# Minibinder mutants against a TACK group retroviral aspartyl protease

The target was a retroviral-type aspartyl protease from the TACK group of archaea, possibly a single domain of a longer protein.

Target sequence: MGVFRVKAKVWNPRDRDKAVVVELLVDTGATYTVLPTSLLKSLNVEPIRMVKLRLADNRVIERPLGEVGIEIIDRYVSATPVVFGEEGVYLLGAVTMGSLLLSLCPYSLAFSSIAL

Starting minibinder, 64 residues: SSEKDARLFLKFLDEFVMENRNKFKKVYREGGKEGIKRYLESDELLNLFRKRARKAFAEILKVN

Folding the sequences together gives this model.
């Protein structure tokens, strides 16, 4: 699933003035979005907890997890989990993809309550 | 291209929501926004989403 690359605007939820544009590899095998630690620090994103990640070779590692805002075209989420990753790693994970689909679909709440 | 891929990606997201709307509705009724956040991190949803994405992207790649 590594052929799709999507341009995304990324910012610190606490400071929208600091925003950068990156290209993310769409990776449904990744639970969380991953961005380089240096990028997240430059945005002043702070870790909020540690998470365990399963690597492709089945090793389990722990990494800090924080939150960023992400926007792709006209679809955005104001805060989504992000792993402080290695340099050069830019992955769009399944949790963020799920958040994007629900954040701009006003019918996920009213639609399911009224129309369905 | 990167823009074309982003549009296909967003279309896929819309399709996934519509296909699974009853489950999302139930999760929201039971736990609100926090319930949705927990569900989005659950193995159940992640496996379902991954399976559906593999099918969708395999079909797209077969065209070209």
């Amino acid at each position: 699933m590594g052929v799709f690359r999507v341009k995304a605007k990324v910012w610190n939820p606490r400071d929208r003035d600091k925003a950068v544009v990156v290209e993310l590899l769409v990776d449904t095998g990744a639970t969380y979005t991953v961005l380089p630690t240096s990028l997240l620090k430059s945005l002043n994103v702070e870790p909020i907890r540690m998470v365990k990640l399963r690597l492709a070779d089945n090793r389990v590692i722990e990494r800090p997890l924080g939150e960023v805002g992400i926007e792709i075209i006209d679809r955005y989420v104001s805060a989504t989990p992000v792993v402080f990753g290695e340099e050069g790693v830019y992955l769009l994970g399944a949790v963020t993809m799920g958040s994007l689909l629900l954040s701009l679909c006003p019918y996920s709440l009213a639609f399911s309550s009224i129309a369905l | 291209s990167s823009e074309k891929d982003a549009r296909l990606f967003l279309k896929f997201l819309d399709e996934f929501v519509m296909e699974n709307r009853n489950k999302f509705k139930k999760v929201y009724r039971e736990g609100g926004k926090e319930g949705i956040k927990r569900y989005l991190e659950s193995d159940e949803l992640l496996n379902l989403f991954r399976k559906r994405a593999r099918k969708a992207f395999a079909e797209i790649l077969k065209v070209n």

The site on the target was largely hydrophobic. It included strand residues such as F4, V6, V26, I72 and R75, loop residues such as M1, G2, V3, T28 and I73, and a helical stretch from A94 to L102. All structures and binding changes described here were computed, and none was measured. Mutations always refer to the binder.

## 1. R54I

The first mutant replaced R54, in helix 3, with a branched hydrophobic residue. The starting design had no reliable placement on the target, so the arginine had no assignable partners. Computed binding stayed about the same. The mutant could not be placed either, and the start remained the running best.

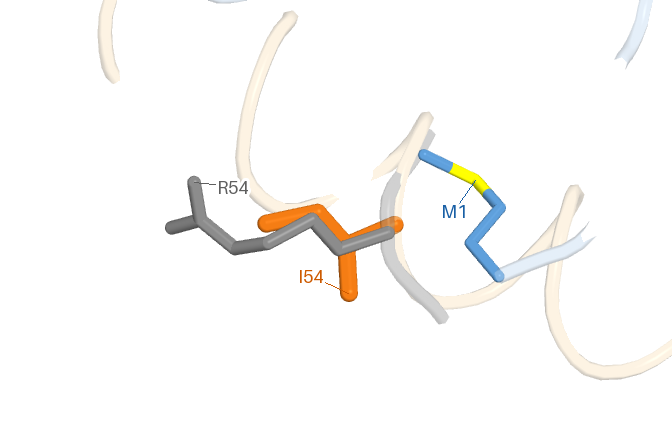
Close-up of R54I with target M1, showing the old side chain in gray, the new one in orange and the target in blue. Here and below, any dashes link polar atoms that lie close in one sampled model; the description keeps to bonds found in a majority of the models.

## 2. F57R

F57R exchanged an aromatic ring in helix 3, whose contacts were undefined, for a long, positively charged side chain. The calculation was indifferent to the change, which was not kept. With neither version docked convincingly, the comparison said little about what position 57 needed.

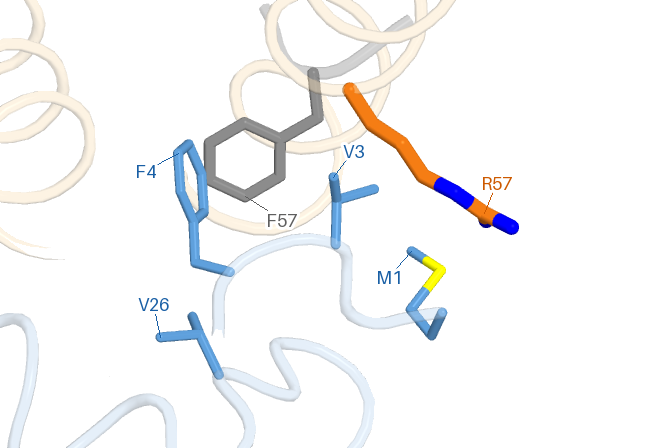
F57R, shown with target residues M1, V3, F4 and V26.

## 3. K25T

K25, in helix 1 and also without known partners, became a shorter, uncharged threonine. The mutation was predicted to be neither helpful nor harmful. The binder's position was still uncertain, and the lysine stayed.

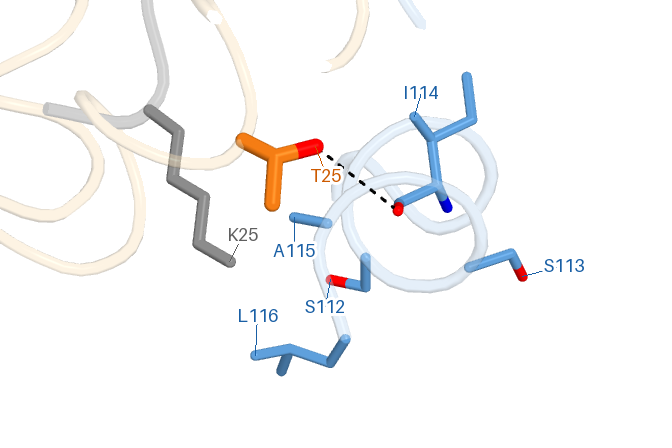
K25T, shown with the target stretch from S112 to L116.

## 4. D14E

D14E lengthened an acidic side chain in helix 1 by one methylene group. What the aspartate touched in the start could not be established. Computed binding hardly moved, no clear binding mode emerged, and the mutation was dropped.

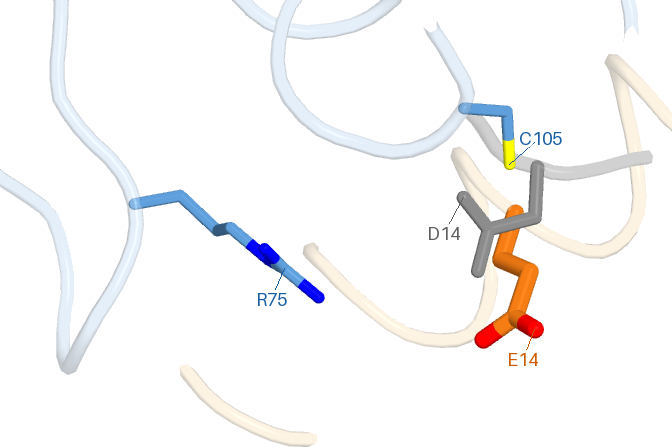
D14E, shown with target residues R75 and C105.

## 5. R7L

R7, another helix 1 residue with unresolved contacts, gave up its charge to become leucine. The calculation rated this mutant about level with the start. The added hydrophobic surface did not settle the binder on the target, and R7 was retained.

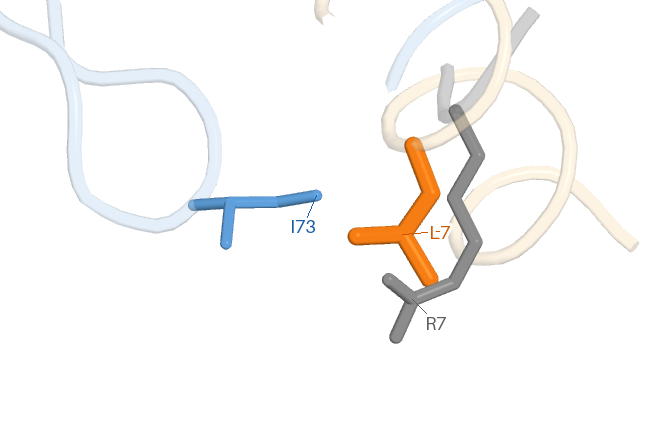
R7L, shown with target residue I73.

## 6. D5K

D5K reversed a charge near the beginning of helix 1, where the aspartate had no dependable contacts. Computed binding went up sharply, and this mutant became the running best.

The binder now had a defined pose, with K5 lying against target F4. Lysine has a run of methylene groups that can cover an aromatic ring while leaving its charge in solvent, whereas aspartate holds its charge close to the backbone. That difference may explain the gain, although the altered charge could also have contributed.

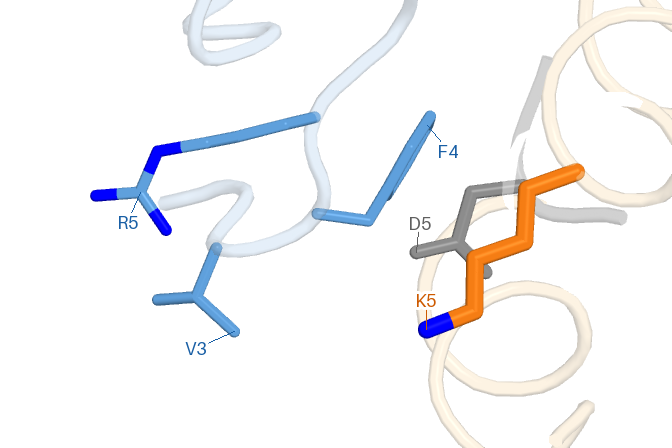
D5K, shown with target residues V3, F4 and R5.

## 7. M18E

On the D5K background, M18 in helix 1 rested against target Y107. Changing it to glutamate was predicted to be harmless. E18 made no lasting contact with the target, which suggested that the methionine's contact had been worth little. The mutation was not carried forward.

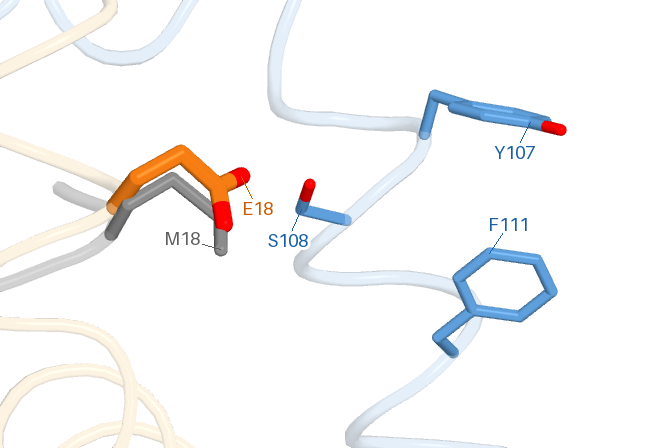
M18E, shown with target residues Y107, S108 and F111.

## 8. L46V

L46V shortened a helix 3 side chain that only grazed target A94. Computed binding was essentially unchanged. Valine brushed the same residue, and elsewhere binder F24 picked up a contact with target L102. Such a light touch probably left room for either aliphatic side chain, and the running best kept L46.

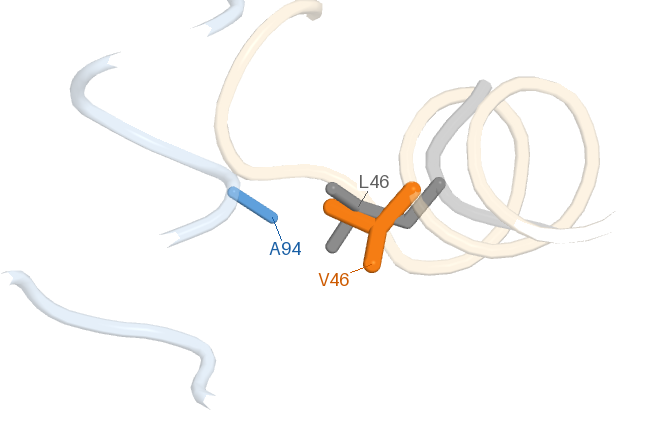
L46V, shown with target residue A94.

## 9. L40Y

L40, in helix 2, sat against target G98 and L102 and was replaced by the larger tyrosine. The calculation had no real preference between them. Y40 held on to target L102 and reached C105 in place of G98, apparently an even trade. The leucine stayed.

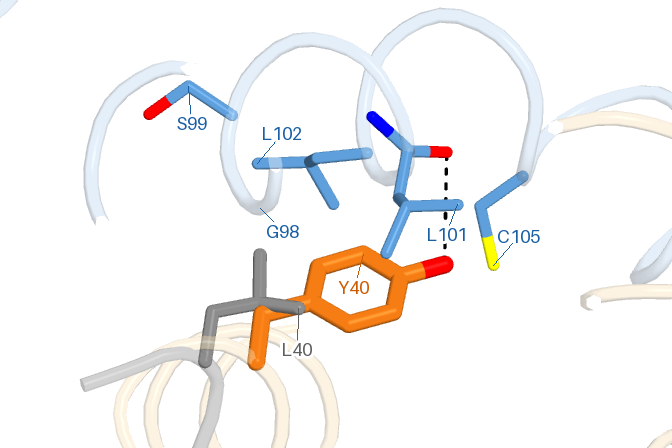
L40Y, shown with target residues G98, S99, L101, L102 and C105.

## 10. V17R

V17R put a long, charged side chain in helix 1 where valine had touched target L101. It was strongly favored by the calculation, making D5K/V17R the running best.

R17 lay along target L101 and L102 and formed a hydrogen bond to the backbone of L101. Binder F24 also gained contacts with both leucines. Arginine probably suited this spot because its aliphatic stem could cover the leucines while its guanidinium group reached a backbone carbonyl. Carbonyls near the end of a helix often lack a partner within the helix and are free to accept such bonds.

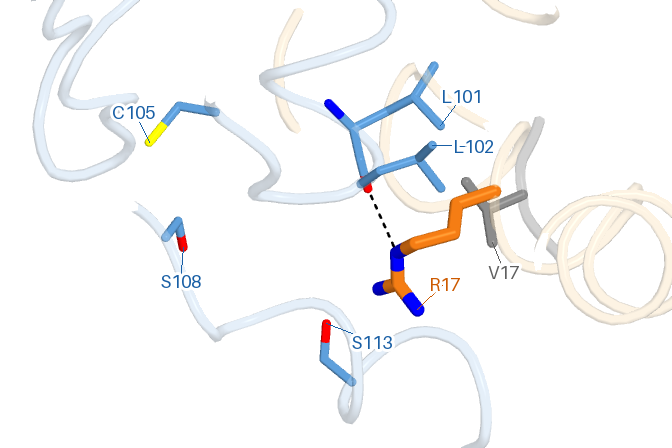
V17R, shown with target residues L101, L102, C105, S108 and S113.

## 11. F57S

In the running best, F57 of helix 3 nestled against target F4, V26 and T28. Its replacement with a small, polar serine was predicted to be harmful, and the phenylalanine was kept.

S57 had no stable partner on the target. Binder R50 lost both its packing and its backbone hydrogen bond with target T28, and binder R17 lost target L102. New contacts from binder F9 to target V6 and I72, and from binder L40 to target V95, did not compensate. The ring likely anchored helix 3 on a hydrophobic patch. Removing it in F57R had presumably cost nothing because there was then no settled interface to lose.

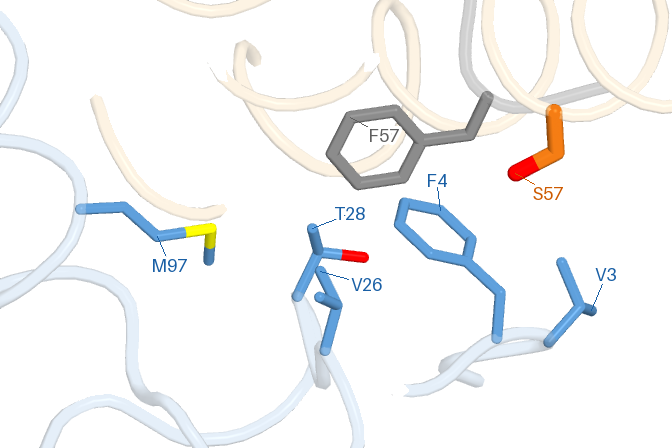
F57S, shown with target residues V3, F4, V26, T28 and M97.

## 12. R17W

R17W substituted a bulky indole for the arginine that touched target L101 and L102 and hydrogen-bonded to the L101 backbone. Computed binding went down, so R17 remained.

W17 still covered both leucines, but the hydrogen bond was gone, and binder F49 lost its contact with target L101. Valine and tryptophan both offered hydrophobic surface, and both ranked below arginine. This suggested that the position rewarded a flexible side chain able to reach the target backbone as well.

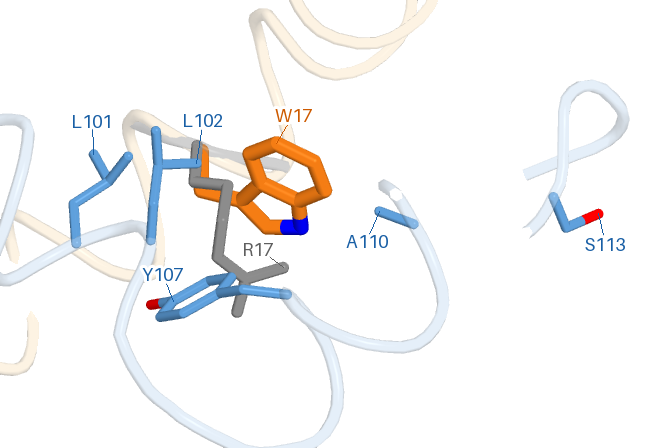
R17W, shown with target residues L101, L102, Y107, A110 and S113.

## 13. Y28F

Y28F removed the hydroxyl from a helix 1 tyrosine that leaned on target F111. The predicted effect was neutral. F28 did not contact the target consistently, while binder F57 added a contact with target M97. The F111 contact may have been minor, or the changes may have offset each other. The running best was still D5K/V17R.

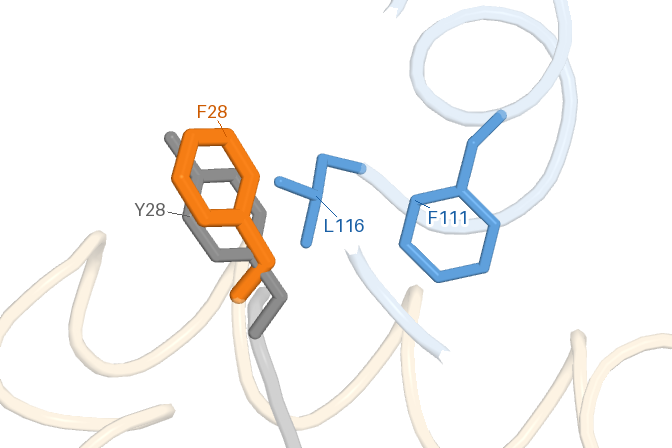
Y28F, shown with target residues F111 and L116.

## 14. L61A

L61, near the end of helix 3, was in contact with target V3 and F4 and was trimmed to alanine. The mutation was predicted to be helpful, and D5K/V17R/L61A became the running best.

A61 sat against target G2 and V3, and binder F57 gained a contact with target M1. The smaller side chain may have let the target's N-terminus fit more closely against helix 3. Extra bulk can get in the way even beside hydrophobic residues.

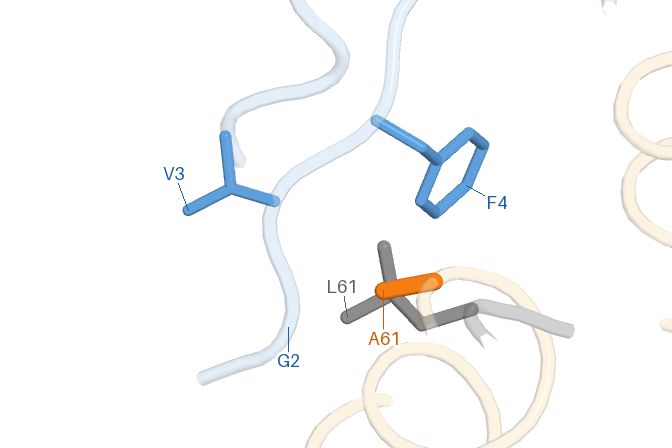
L61A, shown with target residues G2, V3 and F4.

## 15. Y28F

Y28F was made again, now in the presence of A61, with the tyrosine still resting on target F111. Computed binding held roughly steady. This time F28 preserved the F111 contact. Similar outcomes with and without that contact suggested that neither it nor the hydroxyl mattered much, and the mutation was not adopted.

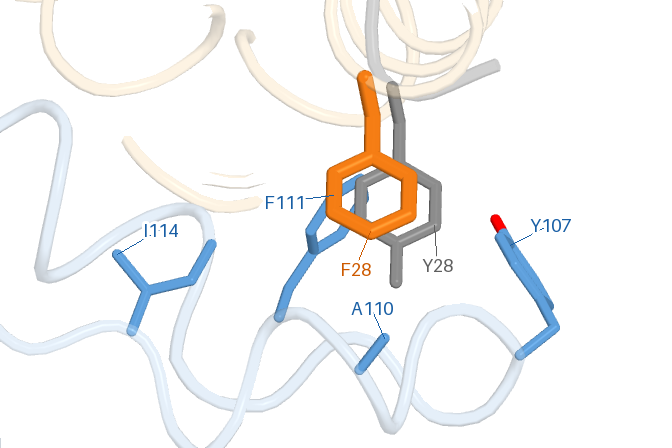
Y28F, shown with target residues Y107, A110, F111 and I114.

## 16. A53Y

A53Y introduced a large aromatic side chain in helix 3, where alanine had only skimmed target M1 and T28. It was heavily disfavored by the calculation and was not kept.

Y53 pressed against target T28, but contacts disappeared across the binder: L13 lost target L100, E41 lost target V95, and F57 lost target M1. The tyrosine probably acted as a wedge that shifted the whole binder. Alanine's light contacts may therefore have marked a tight space with little room to fill.

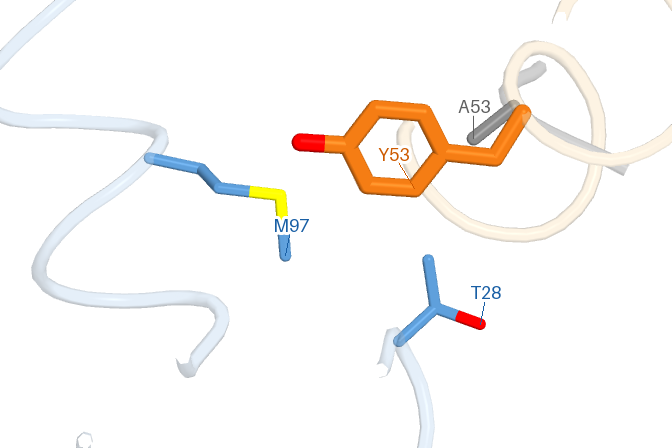
A53Y, shown with target residues T28 and M97.

## The overall best and what the target wanted

The top-ranked design was D5K/V17R/L61A. Its computed binding was far above that of the start, and its interface was predicted with confidence.

Final sequence: SSEKKARLFLKFLDEFRMENRNKFKKVYREGGKEGIKRYLESDELLNLFRKRARKAFAEIAKVN

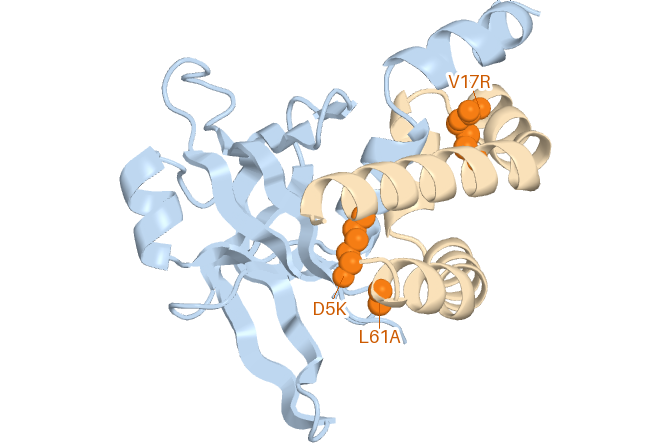
The whole final complex, with the target in pale blue, the binder in pale orange and the side chains that differ from the start as orange spheres.

The predictions favored a binder that covered both the target's hydrophobic strands and its helical stretch. On the strand side, binder F9 and F57 both met target F4 and V26 and extended to M97. Binder I60 added to the cover on F4, while A6, R7 and L10 gathered around target I73. On the helical side, binder L13, F16, F24 and F49 surrounded target L101, and binder F24, I36 and L40 met target L102. Polar links included a salt bridge from binder D14 to target R75 and a hydrogen bond from binder R50 to the backbone of target T28. Most of these positions were never varied in a docked design, so their individual importance remained uncertain.

The clearest predicted preferences were for lysine over aspartate at position 5, beside target F4, and for arginine over valine or tryptophan at 17, beside target L101 and L102. The final model retained that arginine's packing but not its hydrogen bond, so the bond remained a tentative explanation. Helix 3 did best with an aromatic ring at 57 flanked by small residues at 53 and 61, whereas positions 18, 28, 40 and 46 tolerated the substitutions tried. The calculation argued against shrinking F57 to a small polar residue, against swapping R17 for hydrophobic bulk and, most strongly, against placing a large ring at 53.